# Antibody Fv replacements against a MarR family regulator

The target is a DNA-binding MarR family transcriptional regulator from Actinomycetes.

Target sequence: MSTVGSVRNLMTELTSDEIRLWRAWTSASEVSRRRIADDVGAATGLSASDFGVLSRLVHLGEGTLRQNELAASMDWHRSRLSHQLSRMEQRGQVSRSSAGGGMVVTITDAGRAAIDAARPVHAEAVRKHLSGLVPEGQFDAFVDALERIAEGA

Starting Fv, with heavy chain (HC) and light chain (LC) each numbered sequentially: VH: QVQLVQSGSEVKKPGASVKVSCKASGYNFINWVISWVRQAPGQGLEWMGWIRFIGGVAKYGNNLQGRVTVTTDTSTATAYMEVRSLTSDDTAVYYCARNNLLLYPFGFAVWGQGTLVTVSS VL: DVVMTQSPLSLPVTLGQPASISCRSSQSLRYTSSYSALNWFQQRPGQSPRRLIYKATRRSSGVPDRFSGSGSGTTFTLKISRVEAEDVGIYYCMQSLQLPFTFGQGTKVEIK

Structure prediction before any mutation:
């Protein structure tokens, strides 16, 4: 029986407050994203992937992004995005063309109509499953903490 | 760790061009906006413009607009600033600095080490 | 353009004593009811700028607690509660509410 093992474990383990933070963060982020995606899918038929592609094209690309930039923004492998885009092209939501040595993805009028119709559903889902659950007096502090975490790398 | 690493110092003659690079290392750089800030010897800081990695959208701030072009290469996570038709008034240290697109209007937490450009006849 | 005005431009200080730098903007920098888009940077001799304060009052990670920012709207202050030798350098305020981003003229802090 060694007393040294107890000291060594304390030096390499999370504290109880750190465990509480890590569990809360992991659960909240996973559950909120899933619930938002489920609400949007049920009301609009758009998958989280469909919504992710269309919203990036509109918001970040002003209607158009290079395919490799879109994949990077989603943290996806090129082939996963290519399959997704093929399905969305088949539904007439995006189109692809060659330009400047690579593929360019452009949102169609149908894609814009789909994302525009989904936006209020998404906004309500975010309020229901995320922002509306943050205590009123703590909202700015909570957002500030998340921004510090995102920036601190 | 998140870093911005700039190309080395340059000595140029009037009328030449210079292209300074700023290589980003860090998770999720595609959401970054790279600002360019210059500092002439003994002078303050001047914001020159910025460029967004995703989409390559640039905005410019000072009256160098006709001579300055900012670009990105997403495949190498590198931003560039080119200043054409250099004069001695362009002698300065040129910095890149990062905003996170999702954290507007705040940023500039990460700066490159600076690139001295000396323009002399 | 939003004009940022710092005072003083030169600030000789005594080690261990407090120091204060003012920054005024030509228009309001309020971003939310709680925050203004005002940043403070330190530039030590021969180094890149380092962000000390953002949102007028928030210390960046790794910045000692002797640095504090205050103010909102158009008037802002950076305070150093007890000056240390490593605090020598030039301090800049910068607004990040609208393009073009603009800096104050700088305040040179040096030991008497």
């Amino acid at each position: 029986m060694s007393t040294v093992g107890s000291v060594r474990n304390l030096m390499t383990e999370l504290t109880s407050d750190e465990i509480r933070l890590w569990r809360a963060w992991t659960s909240a982020s996973e559950v909120s994203r899933r619930r938002i995606a489920d609400d949007v899918g049920a009301a609009t038929g758009l998958s989280a992937s469909d919504f992710g592609v269309l919203s990036r094209l509109v918001h970040l690309g002003e209607g158009t992004l290079r395919q490799n930039e879109l994949a990077a923004s989603m943290d996806w492998h090129r082939s996963r995005l290519s399959h997704q885009l093929s399905r969305m092209e088949q539904r007439g939501q995006v189109s692809r063309s060659s330009a400047g040595g690579g593929m360019v993805v452009t949102i169609t009028d149908a894609g814009r109509a789909a994302i525009d119709a989904a936006r209020p559903v998404h906004a309500e889902a975010v309020r229901k499953h995320l922002s509306g659950l943050v205590p009123e007096g703590q909202f700015d502090a909570f957002v500030d903490a998340l921004e510090r975490i995102a920036e601190g790398a | 760790q998140v870093q911005l690493v700039q190309s080395g110092s340059e000595v140029k003659k009037p009328g030449a061009s210079v292209k300074v690079s700023c290589k980003a290392s860090g998770y999720n750089f595609i959401n970054w906006v790279i600002s360019w800030v210059r500092q002439a010897p003994g002078q303050g800081l001047e914001w020159m413009g910025w460029i967004r990695f995703i989409g390559g959208v640039a905005k410019y701030g000072n009256n160098l607009q006709g001579r300055v072009t900012v670009t990105t290469d997403t495949s190498t996570a590198t931003a560039y600033m080119e200043v054409r038709s250099l004069t001695s008034d362009d002698t300065a240290v040129y910095y890149c600095a990062r905003n996170n697109l999702l954290l507007y209007p705040f940023g500039f937490a990460v700066w490159g080490q600076g690139t001295l450009v000396t323009v002399s006849s | 353009d939003v004009v940022m005005t710092q005072s003083p431009l030169s600030l000789p200080v005594t080690l261990g004593q407090p120091a204060s730098i003012s920054c005024r903007s030509s228009q309001s920098l309020r971003y939310t009811s709680s925050y203004s888009a005002l940043n403070w940077f330190q530039q030590r001799p021969g180094q890149s700028p380092r962000r000390l304060i953002y949102k007028a009052t928030r210390r960046s990670s790794g910045v000692p607690d002797r640095f504090s920012g205050s103010g909102s709207g158009t008037t802002f202050t950076l305070k150093i509660s007890r000056v240390e030798a490593e605090d020598v350098g030039i301090y800049y305020c910068m607004q990040s509410l609208q393009l073009p981003f603009t800096f104050g003229q700088g305040t040179k802090v040096e030991i008497k």

Every structure and every effect described here comes from computational prediction, and none has been measured.

## Phenylalanine in place of HC Leu103 and LC Ser61

The first candidate has phenylalanine in place of both HC Leu103, in CDR-H3, and LC Ser61, in CDR-L2. It is predicted to perform better against the target than the starting design.

HC Leu103 lies against the target's Glu147 and Glu151, whereas the ring keeps Glu147 and exchanges Glu151 for Ala150. LC Ser61 only grazes target Arg148, while its replacement rests on the terminal Ala153. LC Arg58 loses some packing with target Asp144. Both rings find small nonpolar partners, which may help, but neither can be credited separately. The pair is carried forward as the working design.

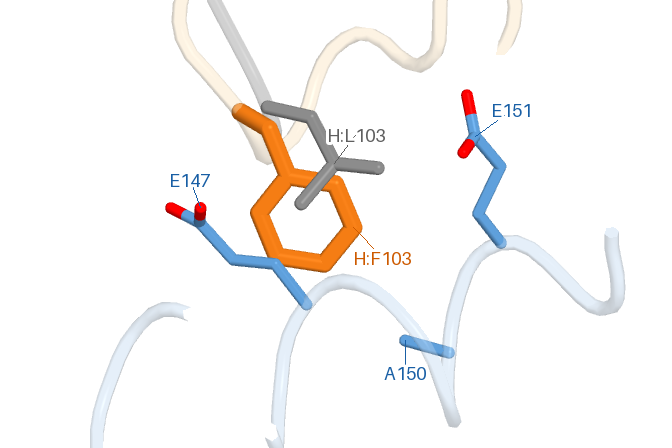
Phenylalanine in place of HC Leu103 near target Glu147, Ala150 and Glu151, with the old side chain gray, the new one orange and target residues blue. Here and below, any dashes link polar atoms that lie close in one sampled model; a bond that most other predictions lack is treated as absent in the text.

## Phenylalanine in place of HC Ile30, histidine in place of HC Ala109

Applied together, phenylalanine in place of HC Ile30 and histidine in place of HC Ala109 are predicted to be roughly neutral for binding.

In CDR-H1, Ile30 covers target Glu69, Ala72 and Ser73; the ring retains only the first two. In CDR-H3, histidine turns a faint contact with target Glu151 into packing and a hydrogen bond. Elsewhere, HC Asn28 gains a hydrogen bond to the target's Ala72 backbone, and HC Thr74 loses one to Glu69. These gains and losses may cancel, and neither replacement is kept.

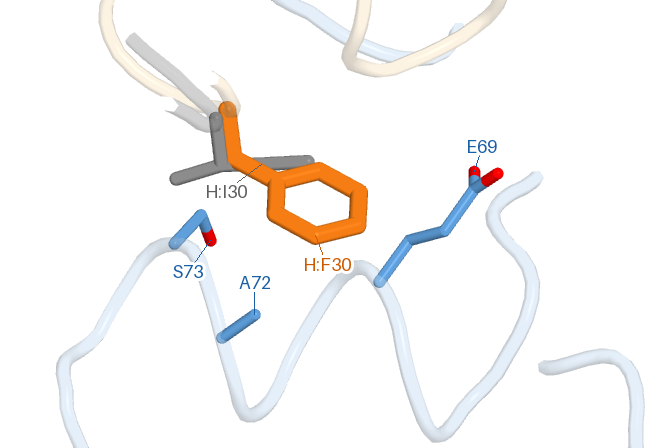
Phenylalanine in place of HC Ile30, beside target Glu69, Ala72 and Ser73.

## Tyrosine in place of LC Phe61

With tyrosine in place of LC Phe61, the candidate is expected to bind about as strongly as the working design.

Phenylalanine sits against target Ala153, which tyrosine only brushes. Loosening this contact at the end of the target chain apparently costs little. Phenylalanine stays.

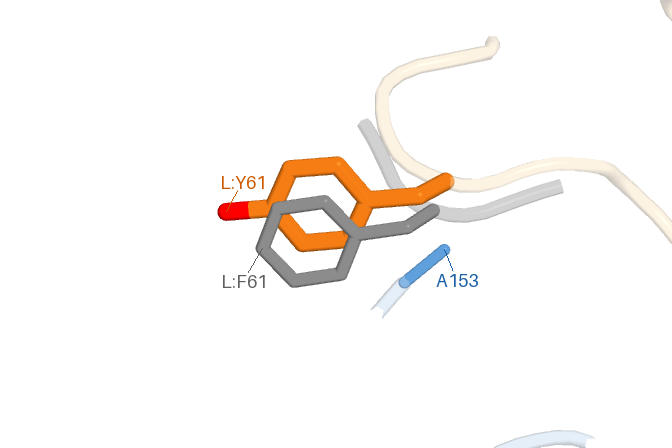
Tyrosine in place of LC Phe61, near target Ala153.

## Tyrosine in place of HC Leu102

Tyrosine in place of HC Leu102 reads as a gain for predicted binding over the working design.

This CDR-H3 leucine has no lasting contact with the target, and tyrosine makes only a marginal one with Leu60. The clearer changes lie elsewhere: HC Tyr27 forms a hydrogen bond to target Asp75, and HC Phe106 settles against Glu151. The larger side chain may therefore act indirectly, by adjusting how the loop sits. Tyr102 joins the working design.

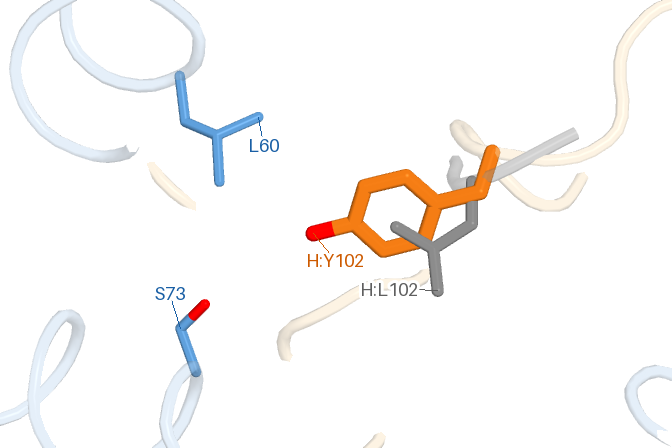
Tyrosine in place of HC Leu102, with target Leu60 and Ser73.

## Isoleucine in place of HC Arg52

With isoleucine in place of HC Arg52, predicted affinity falls far below that of the working design.

This CDR-H2 arginine both lies along target Leu60 and hydrogen bonds to its backbone. Isoleucine is shorter, has no side-chain donor and keeps no stable contact. The HC Tyr27 bond to target Asp75 and the HC Ile30 contact with Glu69 also disappear, although HC Ala109 closes on Glu151. Arginine's reach and hydrogen bond probably help seat the heavy chain, and it is retained.

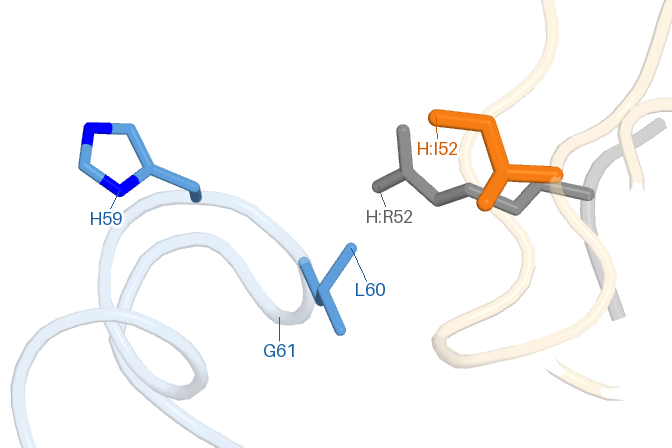
Isoleucine in place of HC Arg52, opposite target His59, Leu60 and Gly61.

## Asparagine in place of HC Ile30, leucine in place of HC Arg52

The candidate with asparagine in place of HC Ile30 and leucine in place of HC Arg52 is predicted to perform far worse than the working design.

Asparagine gives up the snug fit against target Glu69, Ala72 and Ser73 for glancing contacts with Arg56, Leu60 and Ser73. Leucine still meets Leu60 but cannot bond to its backbone. HC Ile54 comes away from target Leu60 and Leu65, and HC Tyr27 from Asp75, while HC Val57 picks up Glu62 and HC Ala109 picks up Glu151.

The blame cannot be divided, but both replacements of Arg52 remove the same hydrogen bond, suggesting that nonpolar contact alone is insufficient there. The pair is dropped.

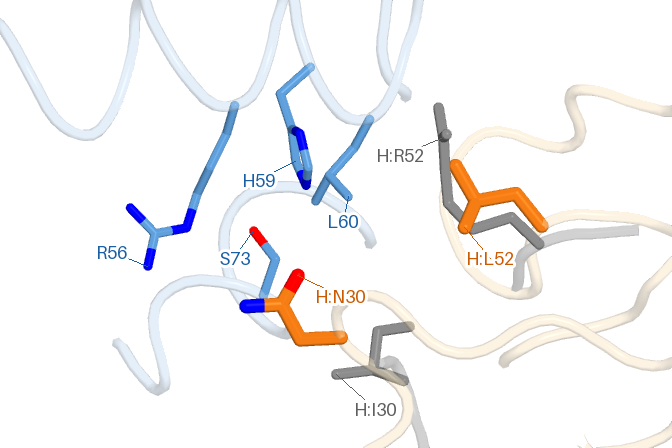
Asparagine in place of HC Ile30 and leucine in place of HC Arg52 near target Arg56, His59, Leu60 and Ser73, with the old binder laid onto the new pose.

## Arginine in place of LC Phe61

Arginine in place of LC Phe61 is predicted to be about neutral for binding the target.

It preserves the contact with target Ala153 and adds a hydrogen bond to the Gly152 backbone and a backbone-to-backbone bond with Ala153. Such bonds may be worth little at a chain end, which is often mobile and exposed to water. The working design keeps phenylalanine.

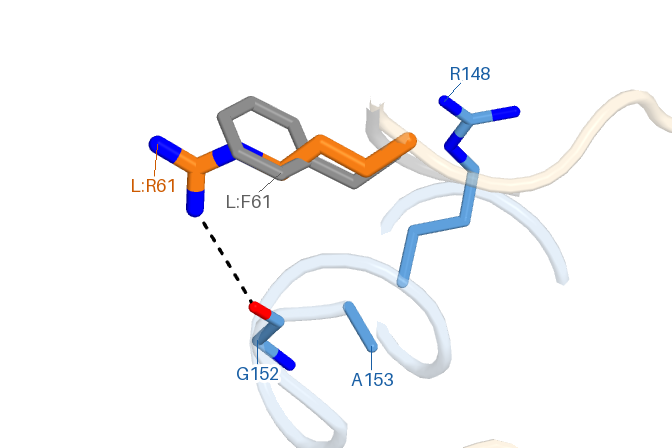
Arginine in place of LC Phe61, with target Arg148, Gly152 and Ala153.

## Asparagine in place of HC Ile54

With asparagine in place of HC Ile54, the candidate is expected to bind far less strongly than the working design.

This CDR-H2 isoleucine nestles against target Leu60, Leu65 and Glu69. The candidate cannot be placed reliably on the target, so its contacts are unknown. A plausible reading is that a polar amide is a poor partner for two leucines. Isoleucine stays.

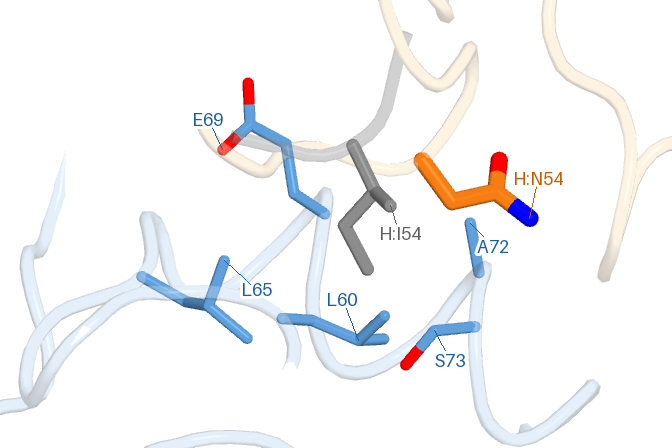
Asparagine in place of HC Ile54, with target Leu60, Leu65, Glu69, Ala72 and Ser73.

## Lysine in place of HC Ile54, alanine in place of LC Lys55

Lysine in place of HC Ile54, together with alanine in place of LC Lys55, amounts to a large loss for predicted binding.

Again, no trustworthy arrangement of the complex emerges. Lysine brings a charge to the position that faces target Leu60 and Leu65, while alanine cannot form the salt bridges that LC Lys55, in CDR-L2, makes with Asp144 and Glu147. The result fits a need for nonpolar character at HC position 54, but leaves the separate cost of losing Lys55 unknown. Both are discarded.

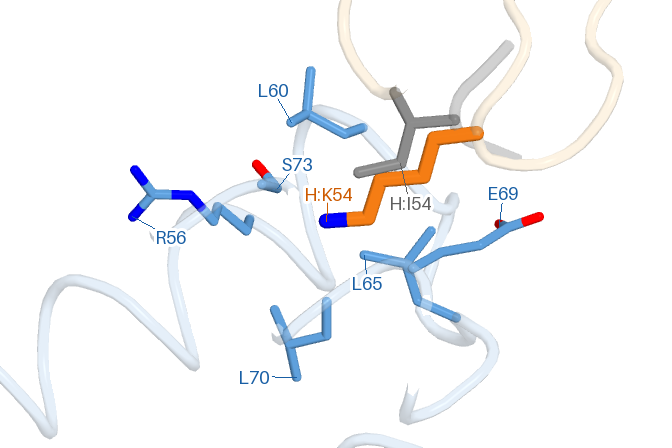
Lysine in place of HC Ile54 near target Leu60, Leu65 and Glu69, with the candidate laid onto the earlier design's pose.

## Proline in place of LC Ser34

With proline in place of LC Ser34, affinity is predicted to decrease relative to the working design.

This CDR-L1 serine sits against target Asp140 and hydrogen bonds to it through both side chain and backbone. Proline has neither a hydroxyl nor a backbone NH, and only skims the aspartate. The neighboring LC Ser33 loses its bond to Asp140 too. Dismantling this cluster of donors probably explains the decline, and serine is retained.

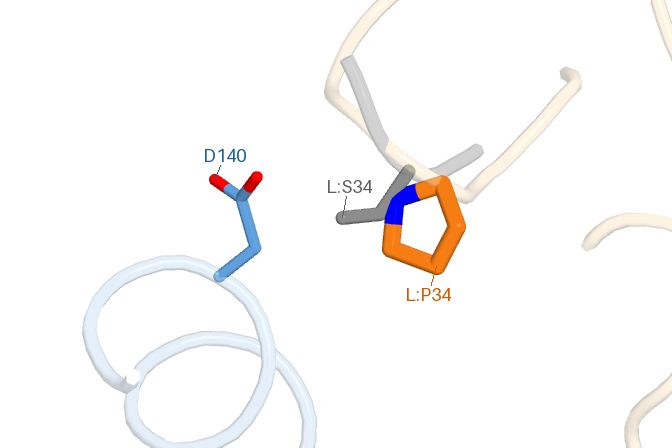
Proline in place of LC Ser34, next to target Asp140.

## Lysine in place of HC Phe103

The candidate with lysine in place of HC Phe103 is predicted to perform better against the target than the working design.

The ring's contacts with target Glu147 and Ala150 vanish, and lysine finds no consistent partner. However, HC Trp32 now rests on Ala150, HC Asn28 bonds to the Ala72 backbone and HC Asn31 bonds to Ser73, while HC Tyr27 releases Asp75.

Removing the ring may let CDR-H1 settle closer, and a positive charge may suit the acidic surroundings. Both are inferences, since no direct lysine contact explains the gain. Lys103 enters the working design.

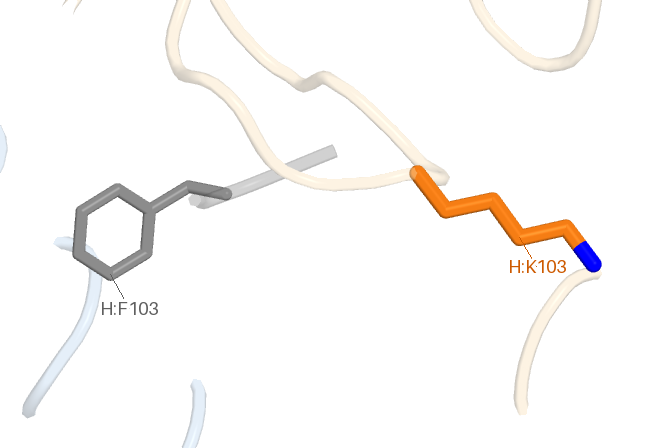
Lysine in place of HC Phe103, with the old binder laid onto the new pose and no target residue close enough to be drawn.

## Leucine in place of HC Val57

Leucine in place of HC Val57 is predicted to be essentially neutral for binding.

This CDR-H2 valine just reaches target Leu60, and leucine makes no persistent contact despite its extra length. The position seems peripheral, so little is at stake. Valine stays.

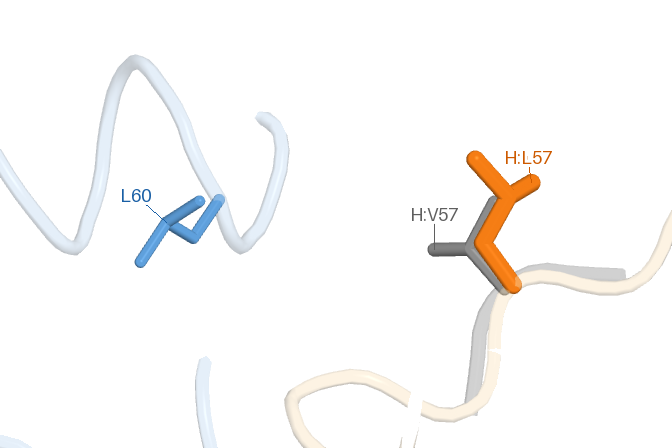
Leucine in place of HC Val57, near target Leu60.

## Threonine in place of HC Ala109

With threonine in place of HC Ala109, the candidate is expected to bind less strongly than the working design.

Both residues lie against target Glu151. HC Tyr102 gains contact with Glu147, but HC Trp32 loses Ala150. Threonine's branching may disturb the neighboring fit, although the contacts do not settle this. Size alone is a doubtful explanation, because the larger histidine is tolerated in an earlier paired candidate. Alanine is kept.

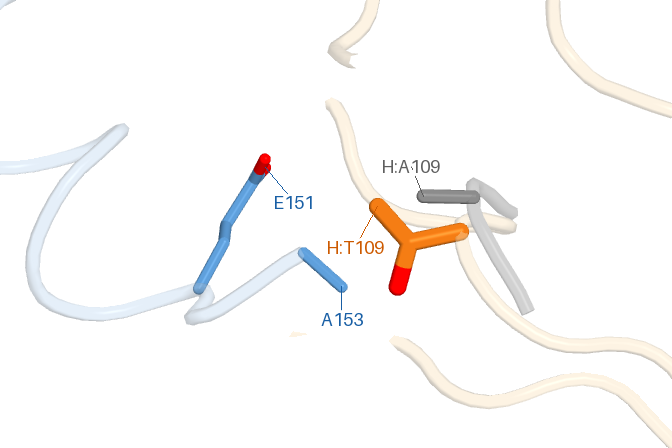
Threonine in place of HC Ala109, with target Glu151 and Ala153.

## Tyrosine in place of LC Phe61, with HC Tyr102 and Lys103 present

In this background, tyrosine in place of LC Phe61 makes no real difference to predicted binding.

Phenylalanine now has only fleeting contact with target Arg148 and Ala153, and tyrosine behaves alike. The added hydroxyl apparently finds no useful partner, and the working design is unchanged.

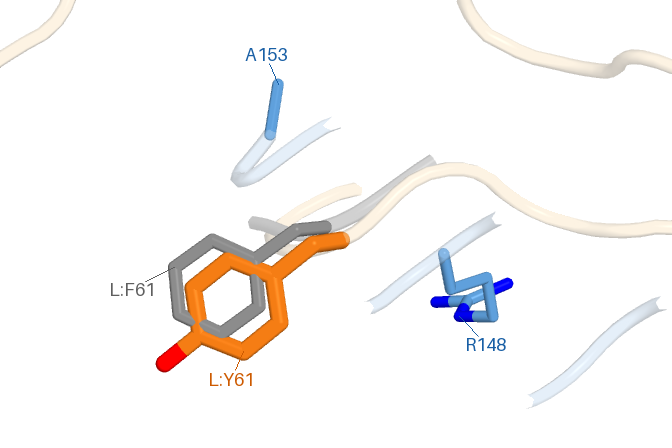
Tyrosine in place of LC Phe61, near target Arg148 and Ala153.

## Arginine in place of LC Ser33

With arginine in place of LC Ser33, predicted affinity stays about where it is.

Serine hydrogen bonds to target Asp140. Arginine holds that residue through its backbone and extends to a salt bridge with Glu136. The new bridge may only repay the cost of ordering and desolvating a long side chain. Serine remains.

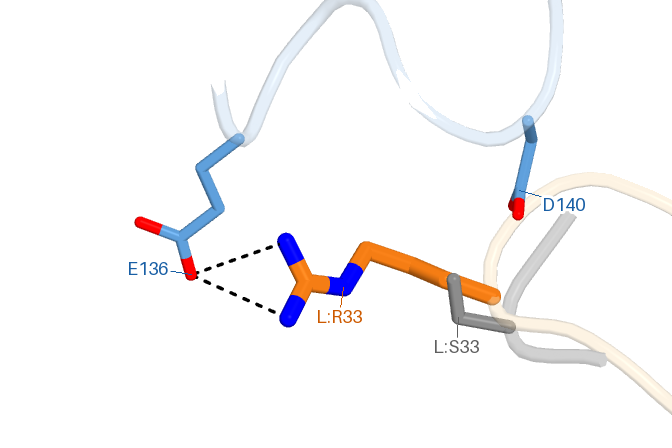
Arginine in place of LC Ser33, with target Glu136 and Asp140.

## Phenylalanine in place of LC Tyr35, leucine in place of LC Arg59

The candidate with phenylalanine in place of LC Tyr35 and leucine in place of LC Arg59 is predicted to perform on par with the working design.

Either ring at CDR-L1 position 35 lies across target Asp140 and Asp144. In CDR-L2, the bond from position 59 to target Arg148 uses the binder's backbone, so it survives with leucine. The tyrosine hydroxyl and arginine charge appear dispensable, at least together. Neither replacement is adopted.

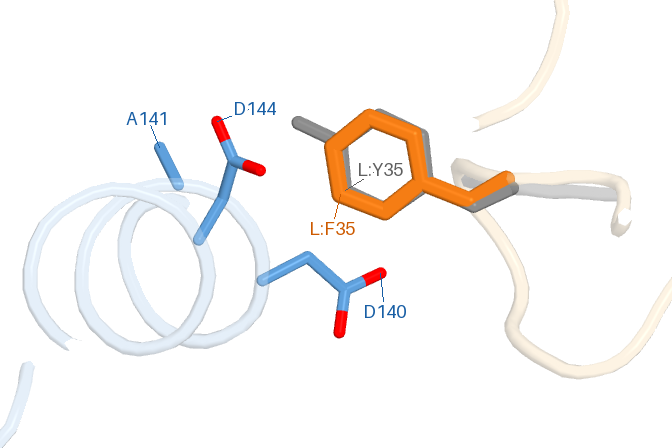
Phenylalanine in place of LC Tyr35, with target Asp140, Ala141 and Asp144.

## The resulting design and what the target asks for

The best design overall has tyrosine in place of HC Leu102, lysine in place of HC Leu103 and phenylalanine in place of LC Ser61. It is predicted to bind far better than the starting Fv, with a confidently modelled interface.

Final sequence: VH: QVQLVQSGSEVKKPGASVKVSCKASGYNFINWVISWVRQAPGQGLEWMGWIRFIGGVAKYGNNLQGRVTVTTDTSTATAYMEVRSLTSDDTAVYYCARNNLYKYPFGFAVWGQGTLVTVSS VL: DVVMTQSPLSLPVTLGQPASISCRSSQSLRYTSSYSALNWFQQRPGQSPRRLIYKATRRSFGVPDRFSGSGSGTTFTLKISRVEAEDVGIYYCMQSLQLPFTFGQGTKVEIK

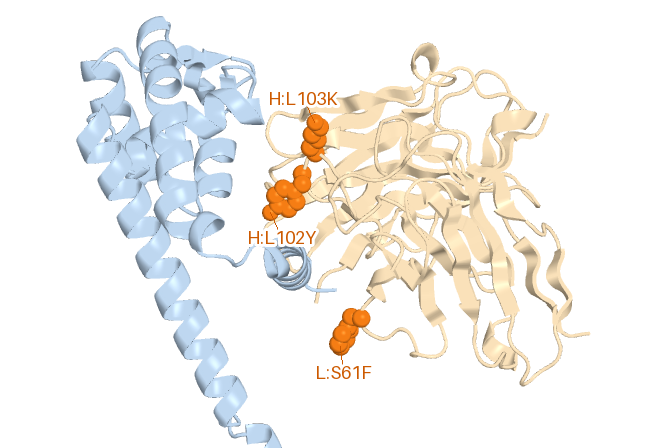
The whole final complex, with the target pale blue, the binder pale orange and side chains that differ from the start as orange spheres.

The predictions favor a binder that holds two regions. Around target Leu60, Leu65 and Glu69, they favor a nonpolar side chain at HC position 54 and an arginine at HC position 52 that reaches the Leu60 backbone. HC Leu101 also covers Leu60, while HC Ile30 and its neighboring asparagines engage Ala72 and Ser73.

Along the acidic C-terminal helix, the modelled interface relies on donors and positive charges. LC Thr32, Ser33 and Ser34 surround target Asp140, LC Lys55 and Arg58 pair with Asp144, Lys55 also reaches Glu147, and LC Arg51 pairs with Glu151. Of these, only Ser33 and Ser34 are tested singly. In CDR-H3, the predictions prefer tyrosine at HC position 102 and lysine at 103, apparently for indirect reasons.

They disfavor polar or charged residues at HC position 54, aliphatic residues at HC 52, proline at LC 34 and threonine at HC 109. Extra bonds at the margins, to target Glu136 or the chain terminus, bring no predicted benefit.